Side-chain swaps in a nanobody against a HicB family antitoxin

The target was a type II toxin-antitoxin system HicB family antitoxin from Eubacteriales.

Target sequence: MYKSTLQVAYPFIFHKEDNGGYFIESVDVQGAYTEIHENNISQGILLAEEVLGMTLADLIESGEDIPNPTPIENIKVENGFVNMITVDVEKYIRDMTLVKKTKS

Starting nanobody, numbered sequentially rather than by an antibody scheme: QVQLVESGGGLVQAGGSLRLSCVVSGSNFNTSTFGWYRQAPGKQRELVAAINPFNITDYVDSVKGRFTISKDNAKKTVYLQMNSLKPEDTADYFCNLQNVLNRGLEVWGQGTQVTVSS

In silico complex, binder last:
């Protein structure tokens, strides 16, 4: 039986804010955004991973179409940068184990 | 209920091409990993190619560069484009569905025969 990976990567734009923080949003996944209020990029990356994973898991669980990631070279950023965010979507799927350990 | 119907098999000369189709009826298309498997006479069924809900693909080494799995969510159809066919590719080809939310849900099609003549 084949078992595919649910590890994926999507680009996020880190928009620089005047306060030294960032507004961080996915290009492809609607509703996947977060922010940091100070210049702590490592924390921004961790928060982006979390919102990406939760949002993709919700799309899977609802049966909706899953957008493909935009190639990073096609993304233009005026004040900030683009970072690829990786996530293991299995970590966020609530129903993944429903029948994995069936006793019957 | 989920059903898979394969088509596109047939007889082709070595070096030729075929495109297999797998039409999925019922629910679960967007939440499933699909695989193409093949079984030659006297051999075990083997995975040829797979595609998951994120369009991540995998291939057995013997078909890399020659075969391409794809899907069309709107048509609920999975494809296997087979180029540069060899006699060793002769087999029954089966479409498989495995749901990522319901890991006990696995469905097979009836198969479509591919015969590659030298």
């Amino acid at each position: 039986m084949y078992k595919s990976t649910l590890q994926v990567a999507y680009p996020f734009i880190f928009h620089k804010e005047d306060n030294g923080g960032y507004f961080i949003e996915s290009v492809d996944v609607q509703g996947a955004y977060t922010e940091i209020h100070e210049n702590n990029i490592s924390q921004g990356i961790l928060l982006a991973e979390e919102v990406l994973g939760m949002t993709l898991a919700d799309l899977i669980e609802s049966g909706e179409d899953i957008p493909n990631p935009t190639p990073i070279e096609n993304i233009k950023v005026e004040n900030g940068f683009v970072n690829m965010i990786t996530v293991d979507v299995e970590k966020y799927i609530r129903d993944m184990t429903l029948v994995k350990k069936t006793k019957s | 209920q989920v059903q898979l119907v394969e088509s596109g098999g047939g007889l082709v000369q070595a070096g030729g091409s075929l495109r297999l189709s797998c039409v999925v009826s019922g629910s679960n298309f967007n939440t499933s990993t699909f695989g193409w498997y093949r079984q030659a006479p006297g051999k075990q069924r083997e995975l040829v190619a797979a595609i998951n809900p994120f369009n991540i693909t995998d291939y057995v080494d013997s078909v890399k560069g020659r075969f391409t799995i794809s899907k069309d969510n709107a048509k609920k159809t999975v494809y296997l484009q087979m180029n540069s066919l060899k006699p060793e590719d002769t087999a029954d080809y089966f479409c498989n569905l495995q749901n990522v939310l319901n890991r006990g849900l696995e469905v097979w099609g009836q198969g479509t025969q591919v015969t590659v003549s030298s």

All structures were computed, and every binding outcome was inferred from them rather than measured.

1. The first round made the swap Glu106→His in the binder's CDR3, where the glutamate lay against target Met1. The swap was predicted to be binding-neutral, and the starting design remained the incumbent, the best so far. Histidine also rested on Met1, suggesting that this contact did not need a negative charge.

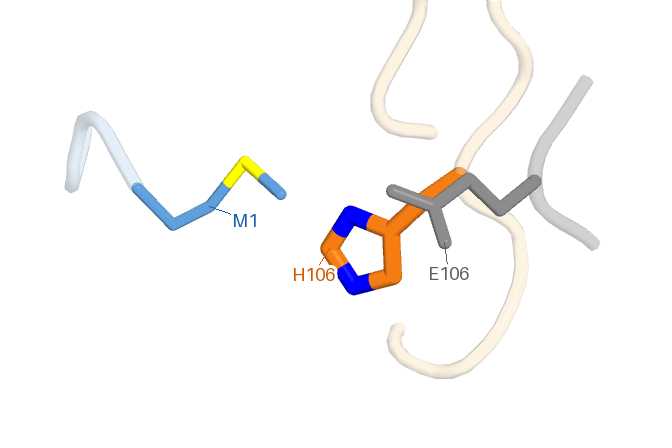
Glu106→His beside target Met1, with the old side chain in gray, the new one in orange and target residues in blue. Here and below, any dashes link polar atoms that lie close in one sampled model; a bond that most other predictions lack is treated as absent in the text.

2. Asn30→Phe replaced a CDR1 residue that hydrogen-bonded to the backbone of target Gly63. The computed verdict on this variant was an impaired binder. It could not be placed reliably on the target, perhaps because a bulky phenyl ring cannot supply the amide's hydrogen bond.

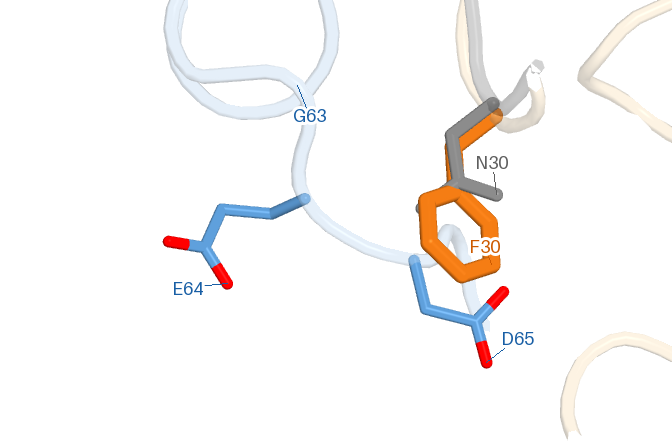
Asn30→Phe near target Gly63, Glu64 and Asp65.

3. Next came Val100→Trp, at a CDR3 position that only grazed target Ile60. It improved modelled binding, and the variant became the incumbent. Tryptophan lay against target Ser4, Thr5, Leu6 and Glu90, while binder Asn52 gained contact with target Leu6, and binder Pro53 with target Leu6 and Ile60. The broad indole probably filled space that valine had left open.

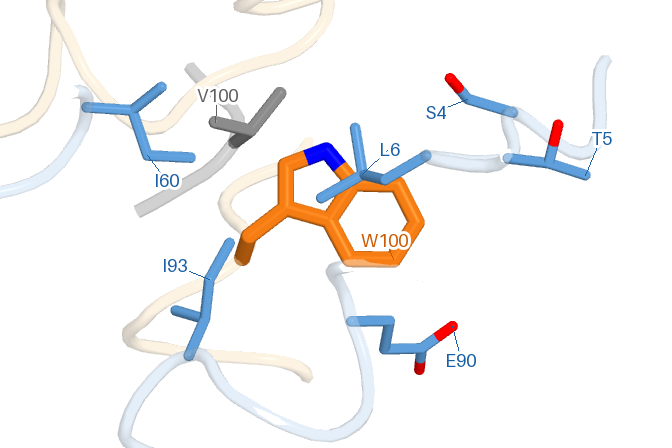
Val100→Trp among target Ser4, Thr5, Leu6, Ile60, Glu90 and Ile93.

4. Ile56→Thr/Asn102→Tyr/Arg103→Asn altered CDR2 and CDR3. Ile56 had brushed target Gln7 and Val8, and Asn102 target Thr97. Arg103 had formed a salt bridge with target Glu90, hydrogen-bonded to the Ile93 backbone and leaned on Asp95. With these swaps, binding was expected to be far poorer. No dependable pose emerged; losing the arginine's interactions was a plausible cause, though not an isolated one.

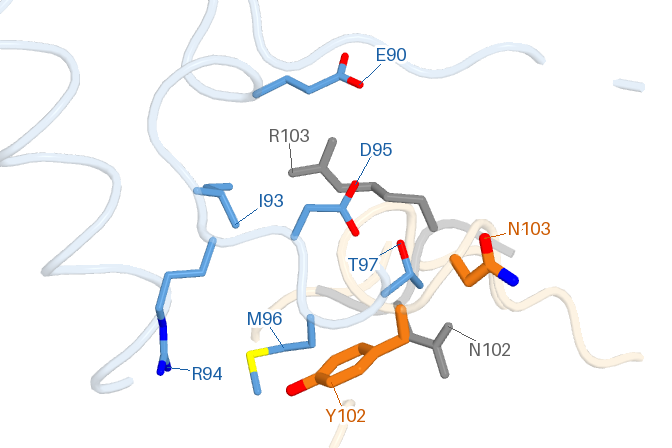
Arg103→Asn and Asn102→Tyr, laid onto the incumbent's pose near target Glu90, Ile93, Asp95 and Thr97.

5. Arg103→Lys kept the positive charge of the residue that engaged target Glu90, Ile93 and Asp95. Relative to the incumbent, it made a poorer predicted binder. Lysine retained only the Glu90 salt bridge. Binder Pro53 also left target Ile60, and binder Leu101 lost its backbone hydrogen bond with target Met96. Charge alone apparently did not replace arginine's broad, hydrogen-bonding guanidinium group.

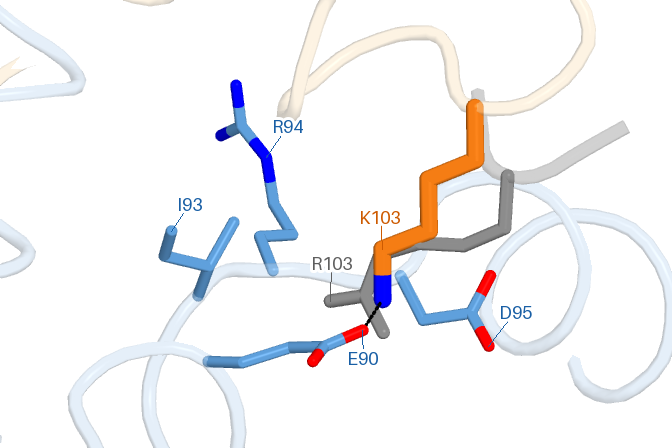
Arg103→Lys with target Glu90, Ile93, Arg94 and Asp95.

6. In Pro53→Ile/Asp58→Glu/Trp100→Val, the proline had touched target Leu6 and Ile60, the aspartate Tyr2, and the tryptophan Ser4, Thr5, Leu6 and Glu90. The combination weakened predicted affinity. Of those target partners, isoleucine kept Ile60, glutamate Tyr2 and valine only Leu6. Despite new contacts elsewhere, binder Asn52 lost its hold on target Thr5 and Leu6. Given round 3, removing the indole probably contributed.

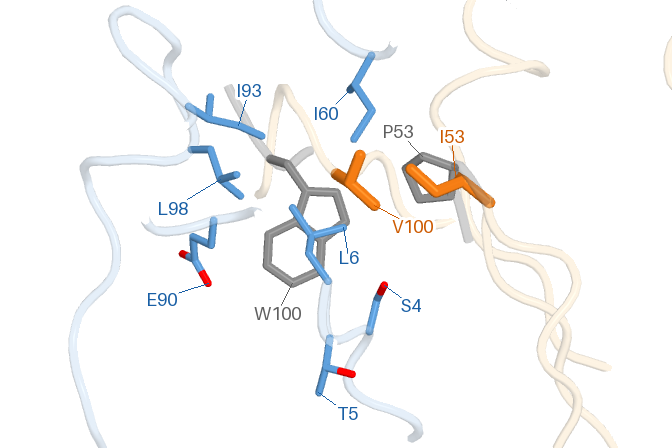
Trp100→Val and Pro53→Ile near target Ser4, Thr5, Leu6, Ile60 and Glu90.

7. Asn55→Gly changed a CDR2 residue with no persistent contact with the target. The swap was a large loss for predicted binding, and the model found no convincing pose. Direct contacts did not explain this; glycine may have loosened the turn that presents the binder's neighbouring Phe54.

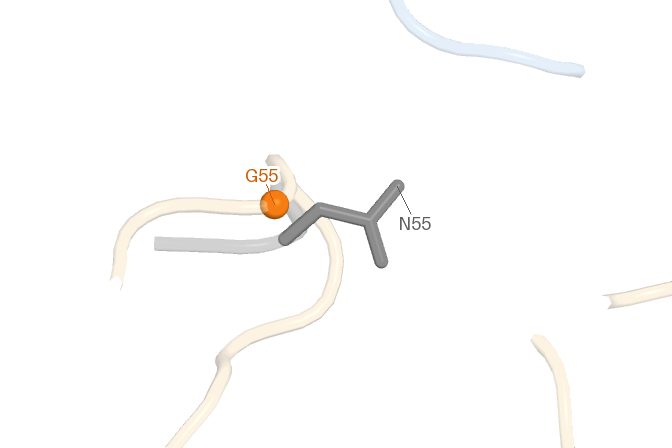
Asn55→Gly, with no target residue close enough to be drawn.

8. Asn52→Phe/Leu101→Phe/Glu106→Asp followed. Asn52 had hydrogen-bonded to the target's Thr5 backbone and touched Leu6. Binder Leu101 had contacted target Glu61, Ile93, Arg94 and Met96, pairing backbones with the last, and Glu106 had rested on target Met1. The predicted verdict was a severely impaired binder, with no reliable placement. Replacing the small, polar Asn52 with a ring may have mattered, but the swaps could not be separated.

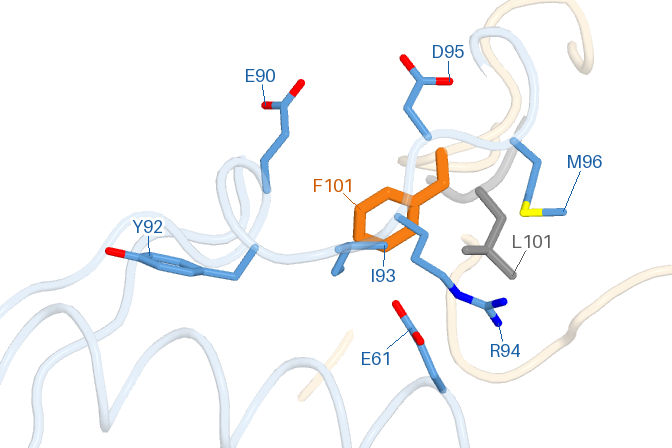
Leu101→Phe, laid onto the incumbent's pose near target Glu61, Ile93, Arg94 and Met96.

9. Trp100→Ile/Leu101→Phe/Arg103→Pro replaced CDR3 residues that together met target Ser4 to Leu6, Glu61, Glu90 and Ile93 to Met96. The set worsened modelled binding. Ile100 touched only target Ile93, Phe101 met target Glu61, Ile93 and Met96 without the backbone hydrogen bond, and Pro103 made no lasting contact. The loop had probably surrendered too much packing and polar bonding at once.

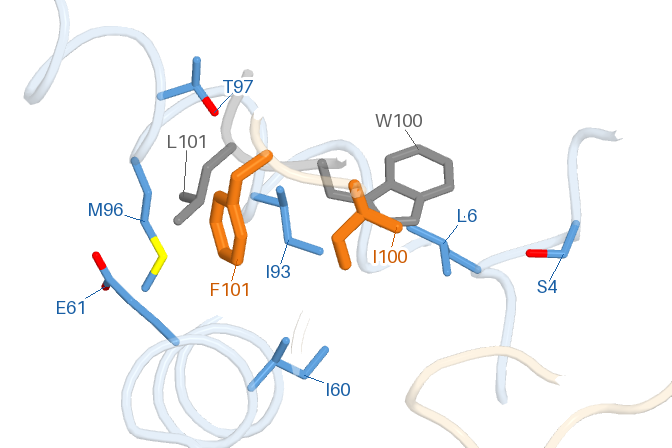
Leu101→Phe and Trp100→Ile near target Ser4, Leu6, Glu61, Ile93 and Met96.

10. Phe54→Tyr/Asp58→Tyr/Arg103→Lys included the CDR2 phenylalanine that sat in a pocket of target Leu6, Val8, Leu56, Ile60, Ile66 and Val89. The aspartate had touched target Tyr2, and the arginine Glu90, Ile93 and Asp95. With these swaps made, binding was expected to be much poorer. The pose was uncertain. A hydroxyl plausibly suited the hydrophobic pocket badly, although the lysine swap had already been unfavorable alone.

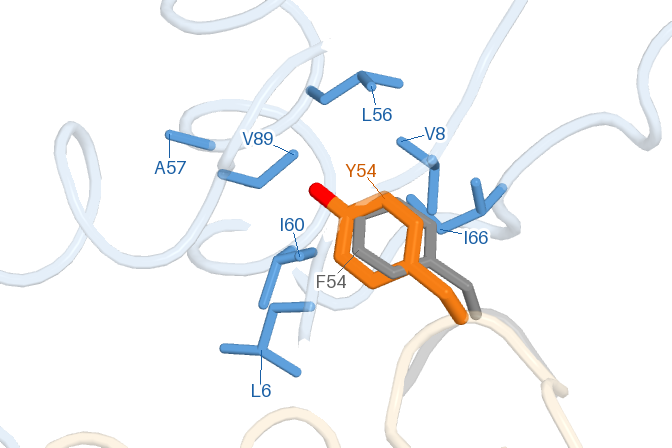
Phe54→Tyr among target Leu6, Val8, Leu56, Ile60, Ile66 and Val89.

11. In Asn30→Thr/Pro53→Ile/Phe54→Tyr, the asparagine had lain against target Gly63, the proline against Leu6 and Ile60, and the phenylalanine in the hydrophobic pocket. Compared with the incumbent, the variant was a far poorer predicted binder. It too lacked a credible pose, adding to the suspicion against Tyr54, though that swap was never tested alone.

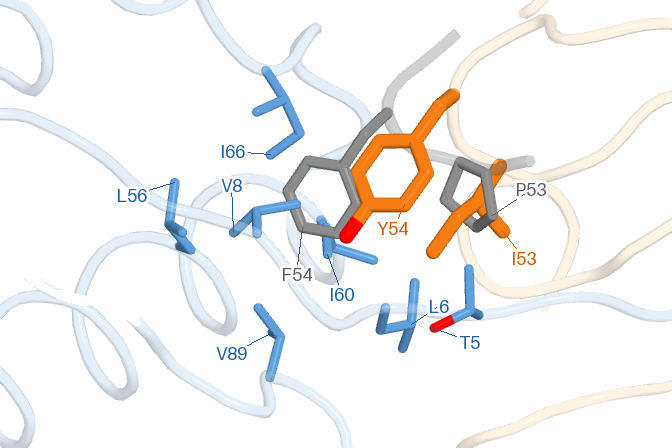
Phe54→Tyr and Pro53→Ile near target Leu6, Val8, Ile60, Ile66 and Val89.

12. Phe54→Leu/Leu101→Thr/Arg103→Lys changed the pocket residue, the leucine that touched target Glu61, Ile93, Arg94 and Met96, and the arginine bridged to Glu90. The combination improved predicted affinity and became the incumbent. Leu54 kept the pocket contacts except target Leu56, Thr101 lay against target Ile93, Arg94 and Asp95, and Lys103 kept the salt bridge. Binder Asn30 and Asn73 gained hydrogen bonds to the backbones of target Glu61 and Gly63, respectively, while binder Tyr37 lost its bond to target Tyr2. Since lysine alone had been unfavorable, the benefit probably arose at position 54, position 101 or both.

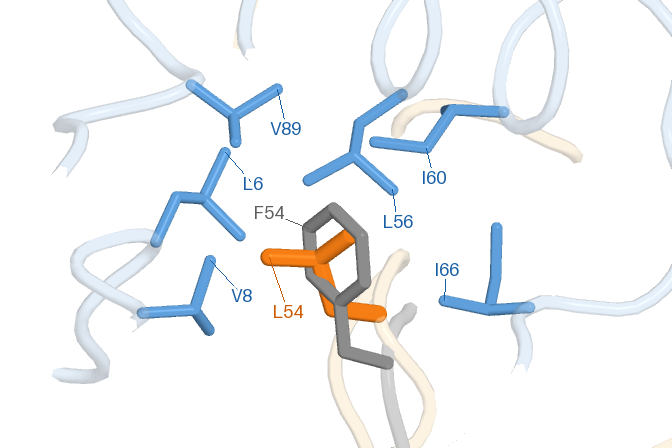
Phe54→Leu among target Leu6, Val8, Leu56, Ile60, Ile66 and Val89.

13. Asn52→Arg/Thr101→Arg/Glu106→Met replaced the asparagine then hydrogen-bonded to target Ser4 and Thr5, the threonine beside Ile93 to Asp95, and the glutamate on Met1. It was a large loss for computed binding, and no trustworthy pose remained. Long, charged arginines may have crowded sites that had held short side chains; as in round 8, the loss of Asn52 was only one candidate cause.

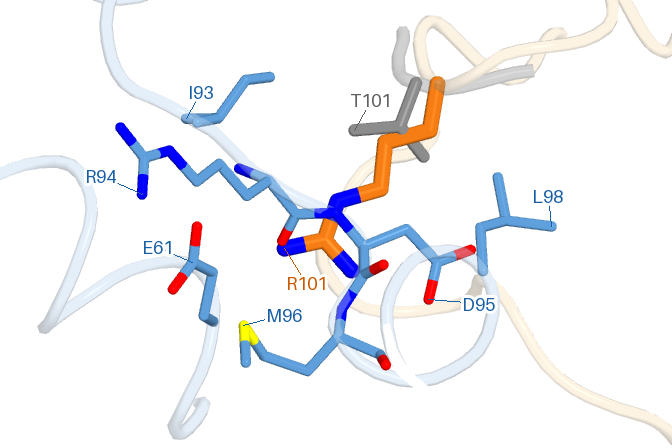
Thr101→Arg, laid onto the incumbent's pose near target Glu61, Ile93, Arg94, Asp95 and Met96.

14. Of the residues changed in Ser32→Ala/Ile56→Gln/Leu105→Glu, the isoleucine had skimmed target Thr5 and Val8, and the others had no regular partner. The computed verdict was an improved binder, which became the incumbent. Gln56 hydrogen-bonded to the backbone of target Gln7, while Ala32 and Glu105 remained unengaged. Binder Tyr37 regained its bond to target Tyr2, and binder Thr101 paired backbones with target Met96, though some contacts lapsed, including that of Leu54 with target Ile66. An amide meeting a target strand was the most direct explanation, but its contribution was not isolated.

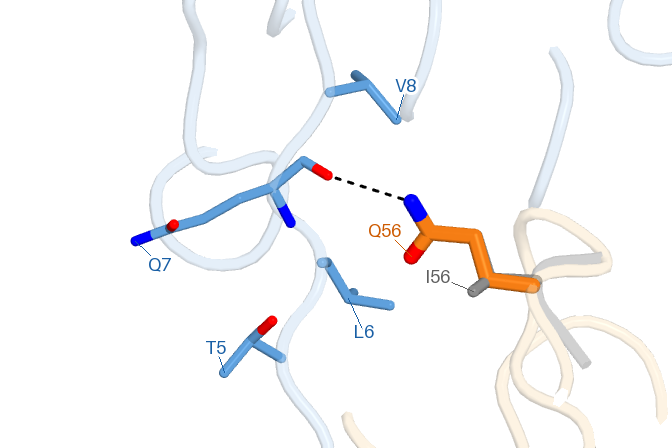
Ile56→Gln alongside target Thr5, Leu6, Gln7 and Val8.

15. The next swap was Thr31→Ile, at a CDR1 residue resting on target Glu61. It worsened modelled binding. Isoleucine touched target Ile60 instead, and binder Lys103 lost the contact it by then made with target Asp95. The smaller, polar threonine may have better suited the surface beside the glutamate.

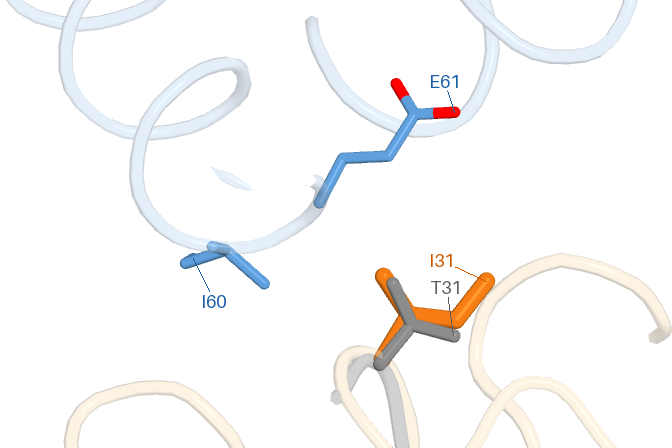
Thr31→Ile beside target Ile60 and Glu61.

16. In Thr33→Lys/Asp58→Trp/Asn102→Ser, the threonine had contacted target Tyr2 and Ser4, the aspartate Tyr2, and the asparagine, faintly, Asp95 and Thr97. With these changes, binding was expected to be far poorer. Lys33 merely grazed target Ser4, Trp58 stayed on target Tyr2, and Ser102 had no stable partner. Binder Tyr37 lost its hydrogen bond to Tyr2, and binder Pro53 and Leu54 left target Leu6 and Val8, respectively. Added bulk may have unseated the target's N-terminal segment.

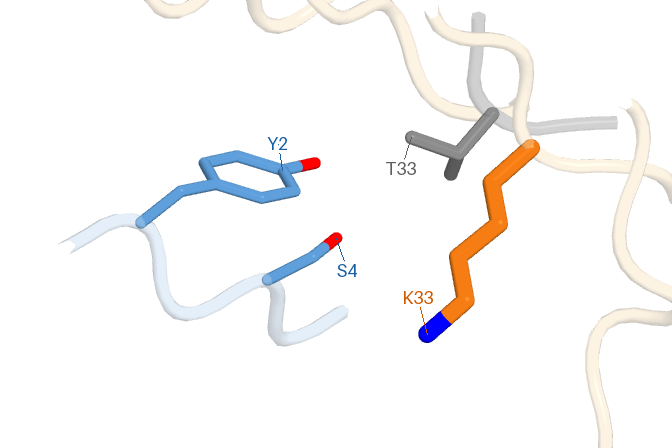
Thr33→Lys beside target Tyr2 and Ser4.

17. Thr101→Leu restored the original residue where threonine shared a backbone hydrogen bond with target Met96. Relative to the incumbent, it made a poorer predicted binder. Leucine kept that bond and added packing against Met96, so the contacts did not explain the result, which nevertheless supported threonine in this background.

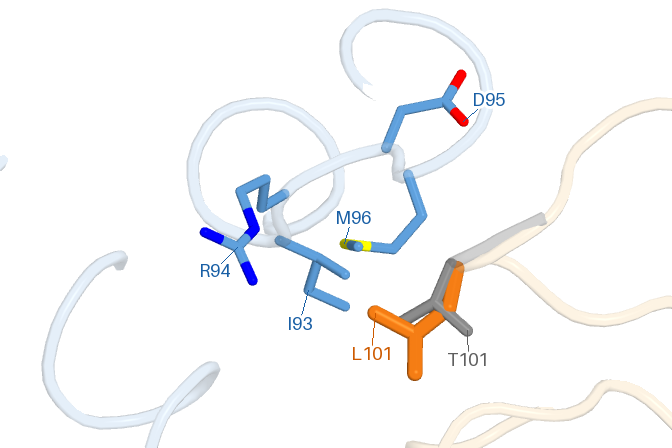
Thr101→Leu with target Ile93, Arg94, Asp95 and Met96.

18. Leu54→His replaced the side chain lodged among target Leu6, Val8, Ile60 and Val89. The swap greatly weakened predicted affinity, and the binder could no longer be placed with confidence. Burying a polar imidazole among aliphatic side chains was probably costly, a reading consistent with both Tyr54 variants.

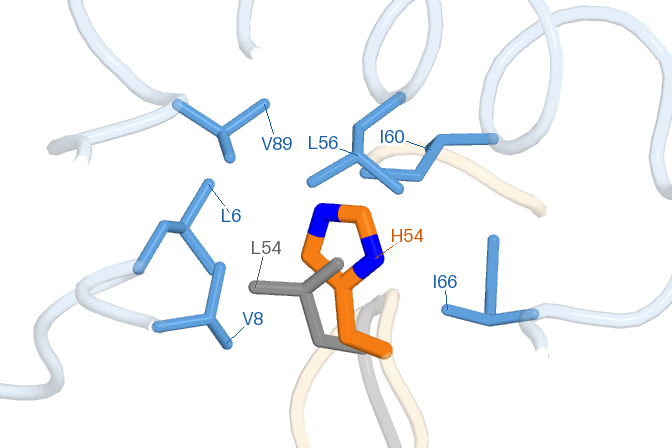
Leu54→His, laid onto the incumbent's pose among target Leu6, Val8, Leu56, Ile60, Ile66 and Val89.

The best design overall was that of round 14, carrying Ser32→Ala/Phe54→Leu/Ile56→Gln/Val100→Trp/Leu101→Thr/Arg103→Lys/Leu105→Glu. It was predicted to bind far better than the starting nanobody, with a confidently modelled interface.

Final sequence: QVQLVESGGGLVQAGGSLRLSCVVSGSNFNTATFGWYRQAPGKQRELVAAINPLNQTDYVDSVKGRFTISKDNAKKTVYLQMNSLKPEDTADYFCNLQNWTNKGEEVWGQGTQVTVSS

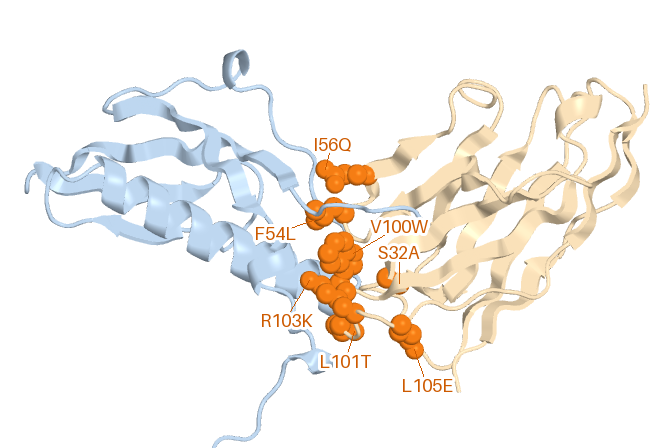
The whole final complex, with the target in pale blue, the binder in pale orange and the side chains that differ from the start as orange spheres.

The predictions favored a nonpolar side chain at binder position 54, leucine or phenylalanine, in the pocket lined by target Leu6, Val8, Ile60 and Val89, and a tryptophan at position 100 reaching from target Ser4 to Glu90. Around these, they favored polar residues that met the target's backbone: binder Asn30 at target Glu61, Asn52 at target Thr5 and Gln56 at target Gln7, the last two supported only by combined swaps. Threonine was preferred to isoleucine at position 31 and to leucine at 101. A positive residue at 103 paired with target Glu90, and arginine was preferred in the only direct comparison, although the best design carried lysine. Position 106 tolerated histidine.

The predictions argued against polar rings at binder position 54, phenylalanine at 30 and glycine at 55. Less certainly, they disfavored bulky replacements for Asn52, or for binder Thr33 and Asp58, which joined the framework residues Tyr37 and Leu47 in holding target Tyr2.